Engineer: The target is an archaeal PRC-barrel domain-containing protein, possibly just one domain of it. The site spans strands, loops and helical residues, and the binder is a nanobody.

Target sequence: MLNTKNLNSVQGLSVYTDAGEFFGIIEEAILHTNKVDSWKVKATTRSYLSRAMPGAKGVILPHHHIKAIGDVVIISRAAAPIMTEE

Starting nanobody: QVQLVESGGGLVQPGGSLRLSCAASGSISSENIMGWYRQAPGKQRELVAHITPYGSAEYADSVKGRFTISRDNAKNTVYLQMNSLKPEDTAVYYCNESPLGVYFDSGLGGLGYGSWGQGTQVTVSS

Computed backbone of the complex, before any changes:
Amino acid sequence: MLNTKNLNSVQGLSVYTDAGEFFGIIEEAILHTNKVDSWKVKATTRSYLSRAMPGAKGVILPHHHIKAIGDVVIISRAAAPIMTEE
Amino acid sequence: QVQLVESGGGLVQPGGSLRLSCAASGSISSENIMGWYRQAPGKQRELVAHITPYGSAEYADSVKGRFTISRDNAKNTVYLQMNSLKPEDTAVYYCNESPLGVYFDSGLGGLGYGSWGQGTQVTVSS
């Protein structure tokens, strides 16, 4: 059986990097023309986003950075903001 | 490493128009978000507009209806058309390329990650 996901079932899922870091929470999808363009990922108190980008409410994550959508969402660590200037 | 070069800034009277350009040296991934930020003297850098790889654009409330961001992937260039300019638009404008965009909210959206240009001065003065 194929594992089909409704957009409603992806909203609210935890996002982790492929290094296991809690990144944020899926808020909604952004569609463009006939495709999922990107995702709004909100920051939470303990998320990577809150540490890397203090004061930010969240980020727009282009869809191609998503590696997997299952019980959680996995993204490439390379897409995550760097906490120091390197 | 991507190098970004802004151009098109200058001195203009209130109500005037300017078109900023940001050209990338080397290859830009068509999969990244391009944006324009600005920083006025004594203020924090703020997000003005950004555009996704597929052309979805978002704008700060202060510039909606007056500014338009666009991109030409064949030329590795992003543009900011600024119309109906006001003195409060005076700032150094920076081009940004990043794997992620930031939310617009009623507050700050400026964040120091990704690749940045050196900036172009826009001055709106009577």

Analyst: Every effect on binding here rests on a computed assessment of a modelled structure, not on an experiment. Numbering runs sequentially along each chain, without an antibody scheme. The starting design is the current lead.

Engineer: What about serine in place of binder Gly55 and phenylalanine in place of Tyr103? Gly55, in CDR2, grazes target His32. Tyr103, in CDR3, hydrogen-bonds to target Glu27, lies along Lys57 to Ile60 and pairs backbones with Gly58.

Analyst: The design ranks about the same. Serine brushes target Asp37. Phenylalanine keeps the strand contacts and trades the Glu27 bond for contact with target Lys40, suggesting the hydroxyl is dispensable.

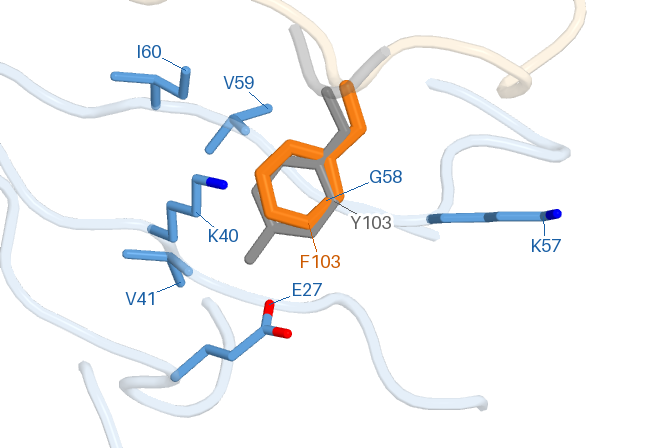
Phenylalanine in place of Tyr103 near target Glu27 and Lys40, with the old side chain gray, the new orange and target residues blue. In every panel, a dashed line is a polar contact in that particular model; some don't hold up in repeat predictions, and the text doesn't count them.

Engineer: And phenylalanine in place of Tyr54? This CDR2 tyrosine rests against target His32 and Asp37, its backbone bonding to His32.

Analyst: Predicted affinity holds steady. The backbone bond survives, and the ring meets target Asp37 and His64, so this hydroxyl also seems unnecessary.

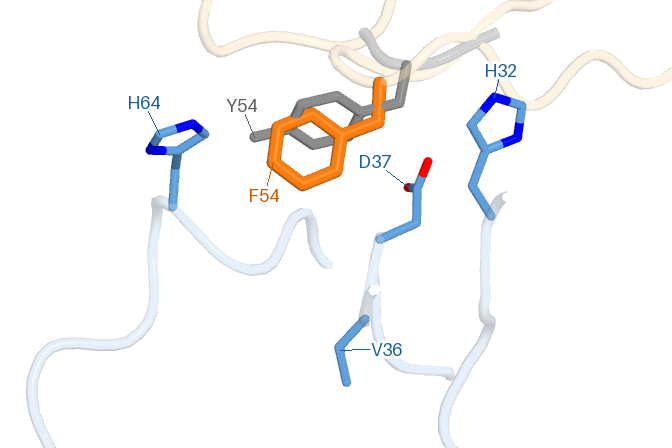
Phenylalanine in place of Tyr54, near target His32, Asp37 and His64.

Engineer: In CDR3, what about threonine in place of Leu100 and glutamine in place of Val102? Leucine nestles against target Phe23, Val59, Leu61 and Ala79; valine skims Met53, Gly58 and Val59.

Analyst: The pair is predicted to be tolerated. Threonine retains only target Val59, and glutamine grazes Ile60. The contacts don't explain why losing that hydrophobic packing costs so little.

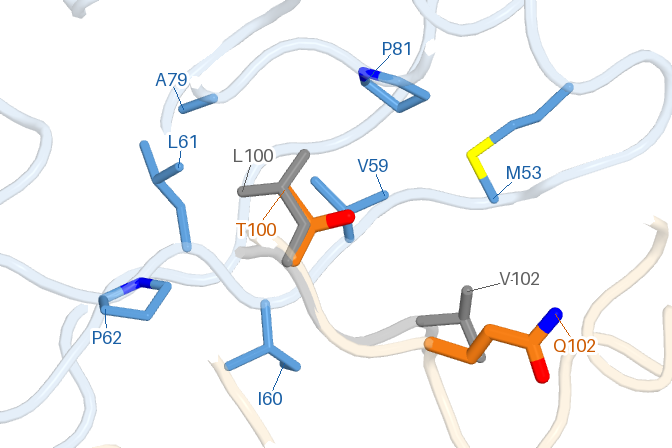
Threonine in place of Leu100 and glutamine in place of Val102, near target Val59 and Ile60.

Engineer: Suppose it is serine in place of Leu100, with glutamine in place of Asp105, which touches target Lys57?

Analyst: That ranks lower. Serine reaches target Val59 and Leu61 but misses Phe23 and Ala79, while glutamine hardly meets Lys57. Either loss could be responsible.

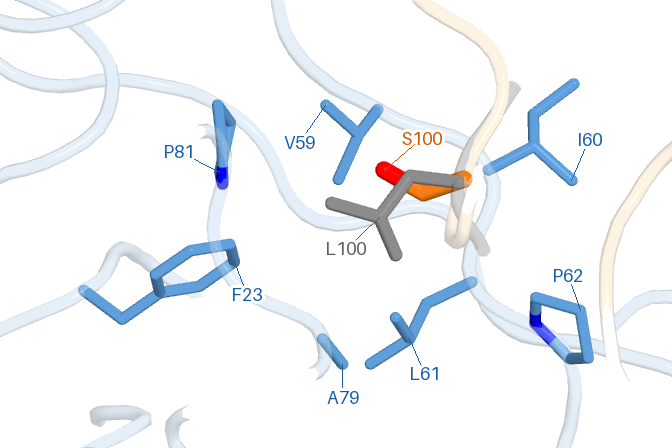
Serine in place of Leu100, near target Phe23, Val59 and Leu61.

Engineer: How about phenylalanine in place of Tyr54 and arginine in place of Tyr103, the tyrosines bonded to target His32 and Glu27?

Analyst: The ranking hardly moves. Arginine forms a salt bridge with target Glu27, and binder Leu108 reaches target Gly55 and Ala56. Backbone bonds to target His32 and Gly58 disappear, perhaps cancelling those gains.

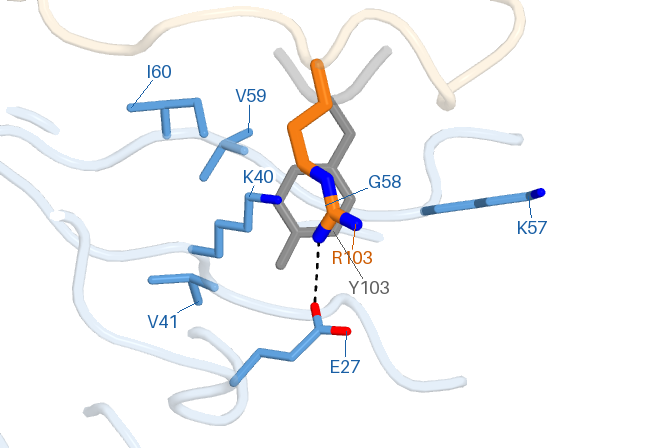
Arginine in place of Tyr103, near target Glu27 and Gly58.

Engineer: What about glycine in place of Pro99 and phenylalanine in place of Tyr113, both in CDR3? Proline touches target His65 and Ala79, with a backbone bond to His65; tyrosine contacts Met53 and Pro81.

Analyst: Predicted binding is similar. Glycine keeps only the bond, and phenylalanine adds target Val59. Binder Leu108 gains packing while Tyr103 loses its backbone pairing, so the changes may balance.

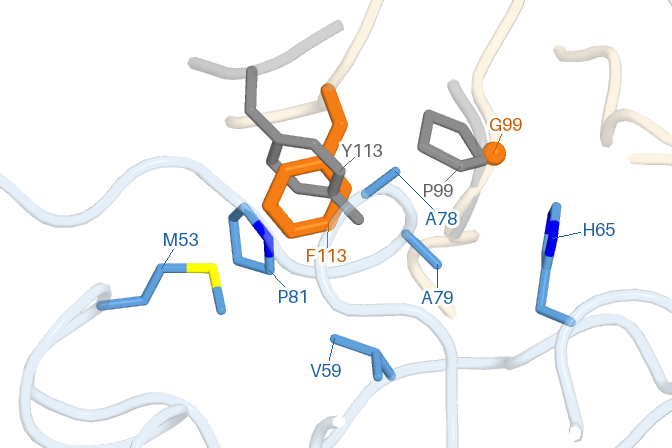
Glycine in place of Pro99 and phenylalanine in place of Tyr113, near target His65 and Pro81.

Engineer: And proline in place of Tyr103, along the target strand, with isoleucine in place of Leu111, which grazes target Met53?

Analyst: It ranks level with the current lead. Proline still covers target Gly58 to Ile60 but, having no amide hydrogen, loses the backbone bond. Isoleucine makes no lasting contact, and binder Tyr113 leaves target Pro81. Why these losses go unpenalized is unclear.

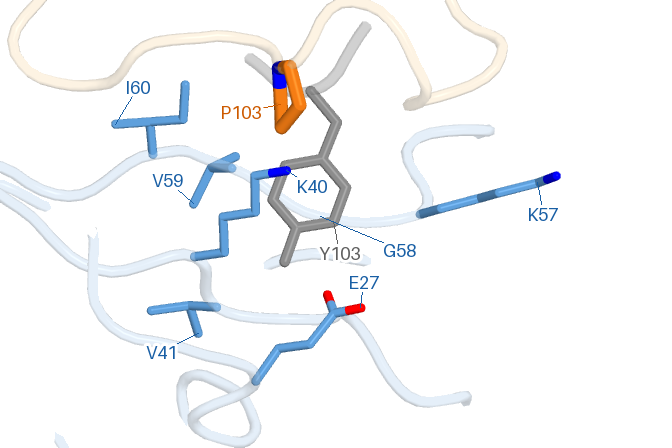
Proline in place of Tyr103, near target Gly58, Val59 and Ile60.

Engineer: In CDR2, what of methionine in place of Tyr54 and asparagine in place of Ser56? Tyrosine leans on target His32 and Asp37; serine brushes both, plus Ile30.

Analyst: Predicted affinity is essentially unchanged. Methionine spreads over target His32, Lys35, Val36 and Asp37, and both new residues hydrogen-bond to Asp37. Those bonds may merely replace ones to water.

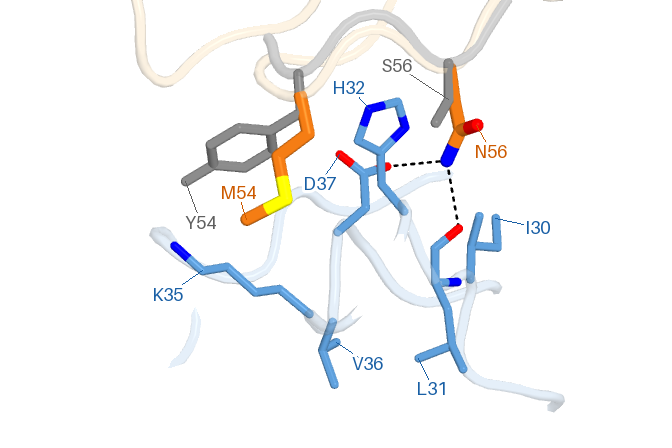
Methionine in place of Tyr54 and asparagine in place of Ser56, near target His32 and Asp37.

Engineer: What about leucine in place of Tyr103 alone, where tyrosine bonds to target Glu27 and the Gly58 backbone?

Analyst: This design ranks higher and becomes the current lead. Leucine gives up Glu27, sits against target Lys40 and Gly58 to Ile60, and pairs backbones with both Lys57 and Gly58. A smaller, branched hydrophobic side chain may let the loop settle better along the strand.

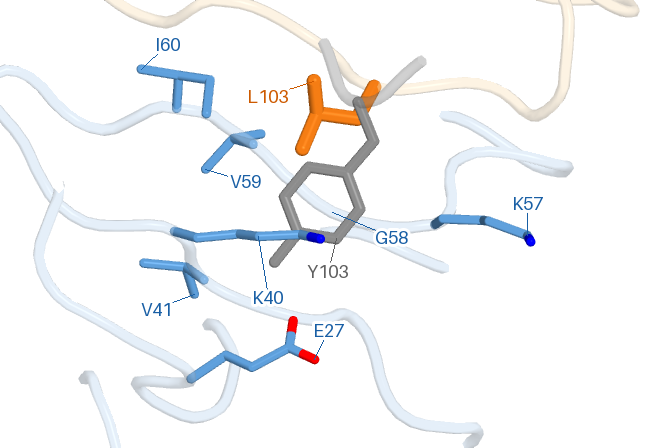
Leucine in place of Tyr103, near target Lys40, Lys57 and Gly58.

Engineer: From there, how about isoleucine in place of Glu31, a CDR1 residue bonded through its backbone to target His64, and arginine in place of the strand-paired Leu103?

Analyst: Together they are predicted to be tolerated. Isoleucine contacts target His64 and His65. Arginine bridges to target Glu27 and bonds to the Val41 backbone, but loses both strand bonds. Opposing effects could be hidden here.

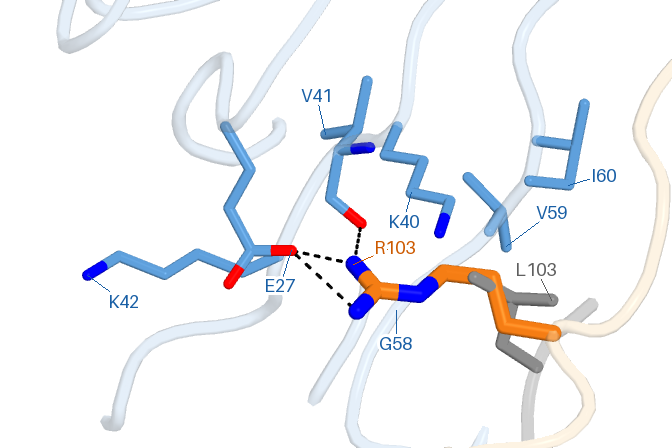
Arginine in place of Leu103, near target Glu27 and Val41.

Engineer: And lysine in place of Pro99, which lies against target His65 and Ala79?

Analyst: It ranks about the same. Lysine preserves both contacts and the backbone bond to His65, while contacts elsewhere come and go. Glycine also keeps that bond, suggesting the backbone matters most here.

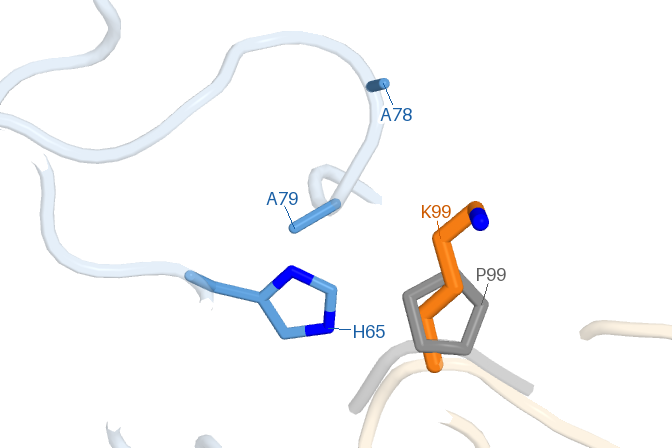
Lysine in place of Pro99, near target His65 and Ala79.

Engineer: What happens with aspartate in place of Thr52 and histidine in place of Tyr54? Threonine hydrogen-bonds to target Asp37, which tyrosine also touches.

Analyst: Predicted affinity decreases sharply. No reliable pose emerges, so there are no new contacts to describe. Repulsion between the new aspartate and target Asp37 is plausible, but neither edit appears alone.

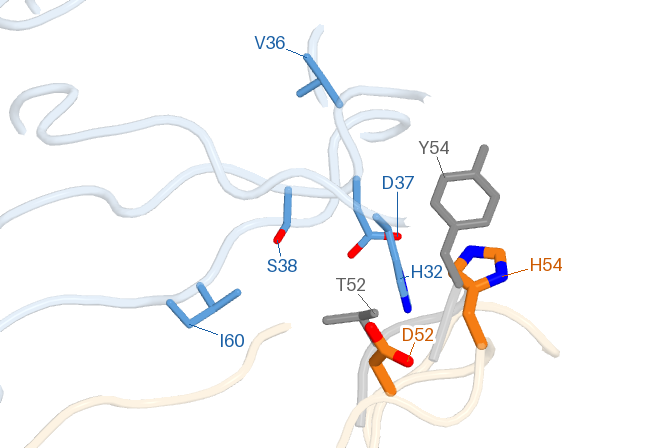
Aspartate in place of Thr52 and histidine in place of Tyr54, near target His32 and Asp37.

Engineer: What about phenylalanine in place of Tyr54, beside target His32 and Asp37, plus tyrosine in place of Glu58, a CDR2 residue without steady target contact?

Analyst: The pair is predicted to be advantageous, and both edits join the current lead. Phenylalanine meets target Asp37 and His64 and keeps the His32 backbone bond; binder Tyr58 finds no stable partner. Phenylalanine alone is neutral in the starting design, so the contacts leave this gain unexplained.

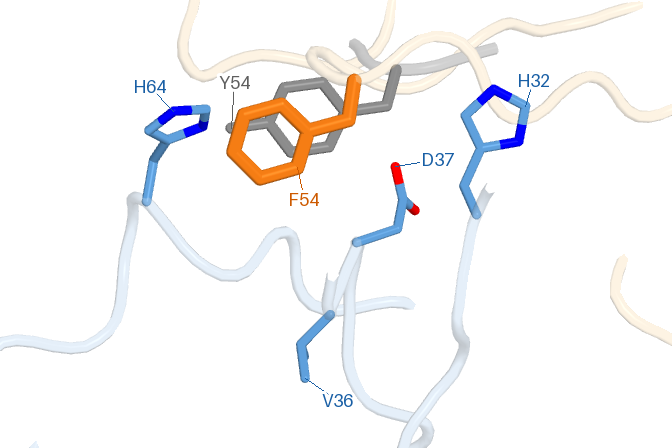
Phenylalanine in place of Tyr54, near target His32, Asp37 and His64.

Engineer: And isoleucine in place of Glu31 with methionine in place of Leu111? Glutamate now touches target His64 and bonds through its backbone to His65; leucine has no steady partner.

Analyst: The design is predicted to bind more tightly and becomes the current lead. Isoleucine keeps the bond and lies against both histidines, while binder Phe54 gains target Lys35. Methionine makes no lasting contact. Nonpolar packing against the histidine rings may help, though neither edit is isolated.

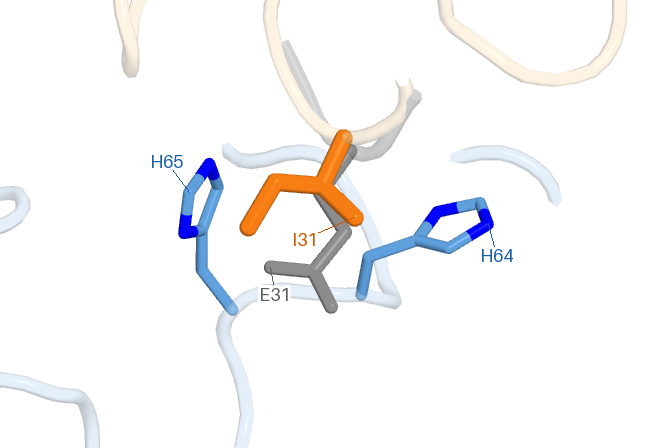
Isoleucine in place of Glu31, near target His64 and His65.

Engineer: How does phenylalanine in place of Leu103 fare? Leucine contacts target Lys40 and Gly58 to Ile60.

Analyst: It ranks lower. The strand bonds remain, but target Lys40 loses both this packing and its bond to the backbone of binder Ser106. The larger ring may shift the loop.

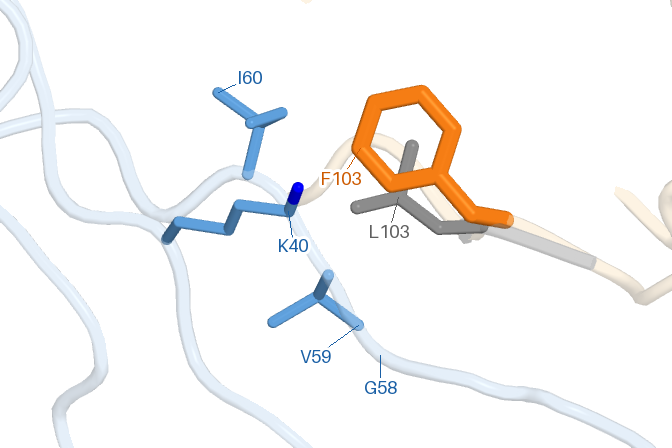
Phenylalanine in place of Leu103, near target Lys40 and Ile60.

Engineer: What if that edit comes with threonine in place of Phe104, which covers target Gly55 and Ala56?

Analyst: Predicted affinity decreases against the current lead. Threonine only skims target Gly55 and Lys57. Binder Phe103 does reach target Lys40 here, and binder Asp105 and Met111 gain contacts, yet the Ser106 bond is again missing. Loop fit may matter more than added contacts.

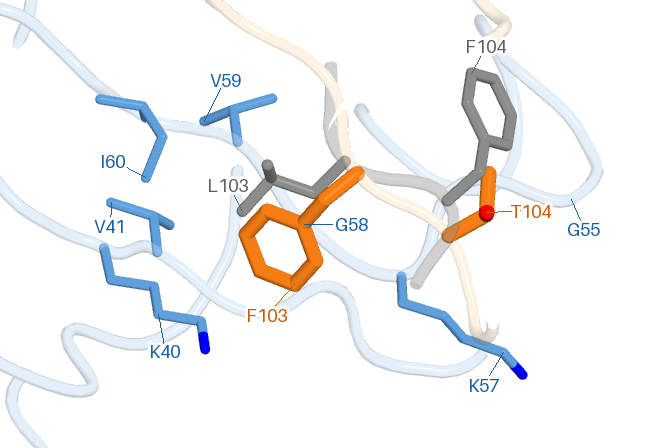
Phenylalanine in place of Leu103 and threonine in place of Phe104, near target Lys40, Gly55 and Lys57.

Engineer: What about serine in place of Gly101 and threonine in place of Tyr113? Glycine pairs backbones with target Ile60; tyrosine now bonds to the Ala79 backbone and rests on Pro81.

Analyst: The combination is predicted to be damaging. Serine keeps the pairing, but threonine merely grazes target Met53, and binder Leu100 exchanges target Phe23 and Ala79 for Pro81. Threonine may be too short, or serine may crowd the loop.

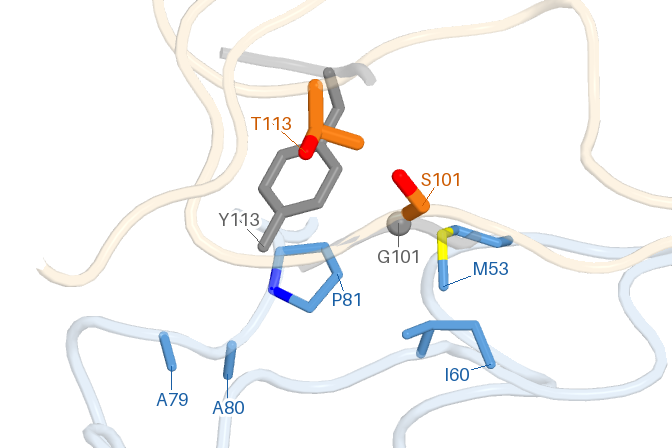
Serine in place of Gly101 and threonine in place of Tyr113, near target Ile60, Ala79 and Pro81.

Engineer: And arginine in place of Ser56, which touches target His32, with serine in place of Gly112, which has no steady contact?

Analyst: That design is predicted to bind more weakly. Arginine spans target Ile30, His32 and Asp37, and binder Asp105 forms a salt bridge with target Lys57. However, binder Leu100 loses packing and Ser106 loses its bond. The new serine finds no partner but might reshape CDR3.

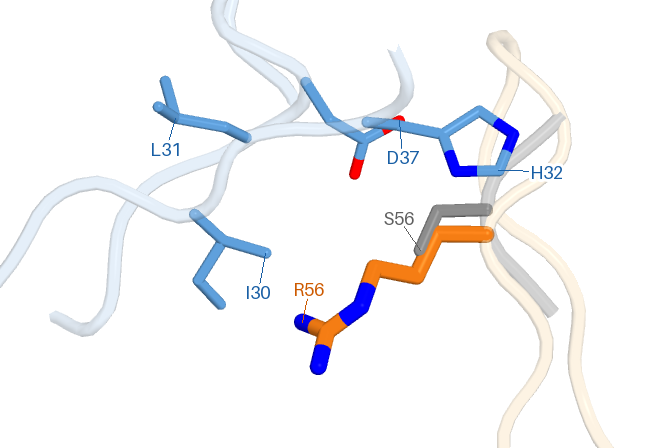
Arginine in place of Ser56, near target Ile30, His32 and Asp37.

Engineer: How about threonine in place of Asn32 and glycine in place of Phe104? The CDR1 asparagine hydrogen-bonds to target His65; phenylalanine covers target Gly55 and Ala56.

Analyst: It ranks far lower. Neither replacement holds a target contact, and binder Pro53 and Ser106 lose contacts too. Removing anchors from two loops at once is a likely cause, though their shares are unknown.

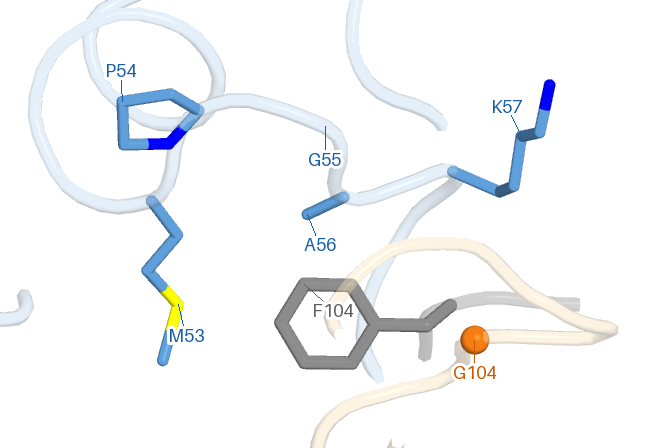
Glycine in place of Phe104, near target Gly55 and Ala56.

Engineer: Which design ranks highest overall?

Analyst: The one carrying Ile31, Phe54, Tyr58, Leu103 and Met111. It ranks far higher than the start, with moderate confidence in its predicted interface.

Final sequence: QVQLVESGGGLVQPGGSLRLSCAASGSISSINIMGWYRQAPGKQRELVAHITPFGSAYYADSVKGRFTISRDNAKNTVYLQMNSLKPEDTAVYYCNESPLGVLFDSGLGGMGYGSWGQGTQVTVSS

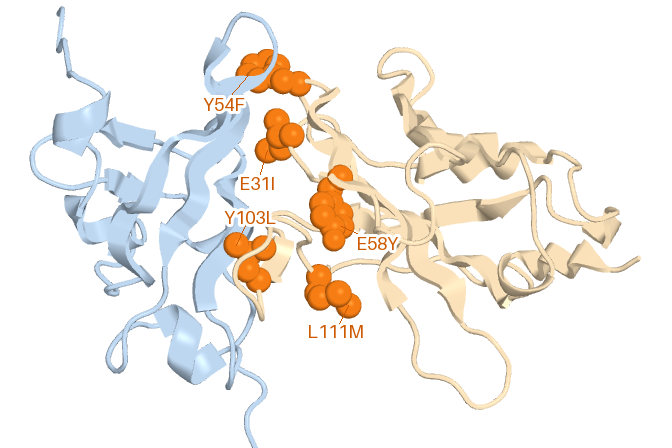
The final complex, with the target pale blue, the binder pale orange and side chains differing from the start as orange spheres.

Engineer: So what does this target want from a binder?

Analyst: The predictions favor a CDR3 that pairs backbones with target Lys57, Gly58 and Ile60 through binder positions 101 and 103. Leucine at 103 has the clearest support, outranking both tyrosine and phenylalanine in single edits. Binder Leu100 covers a hydrophobic patch beside them, while position 99 accepts varied side chains.

On the less certain evidence of paired edits, they favor aromatic residues at binder 104 and 113, isoleucine at 31 and asparagine at 32 by the target's histidines, and a neutral hydrogen-bonding threonine at 52 facing target Asp37. Binder position 54 accepts several large, mostly nonpolar side chains. Tyr58 and Met111 have no evident contact role.

The predictions disfavor designs that put an acid next to target Asp37, shrink the binder's aromatics at 104 or 113, or gain peripheral contacts while disturbing the fit of CDR3.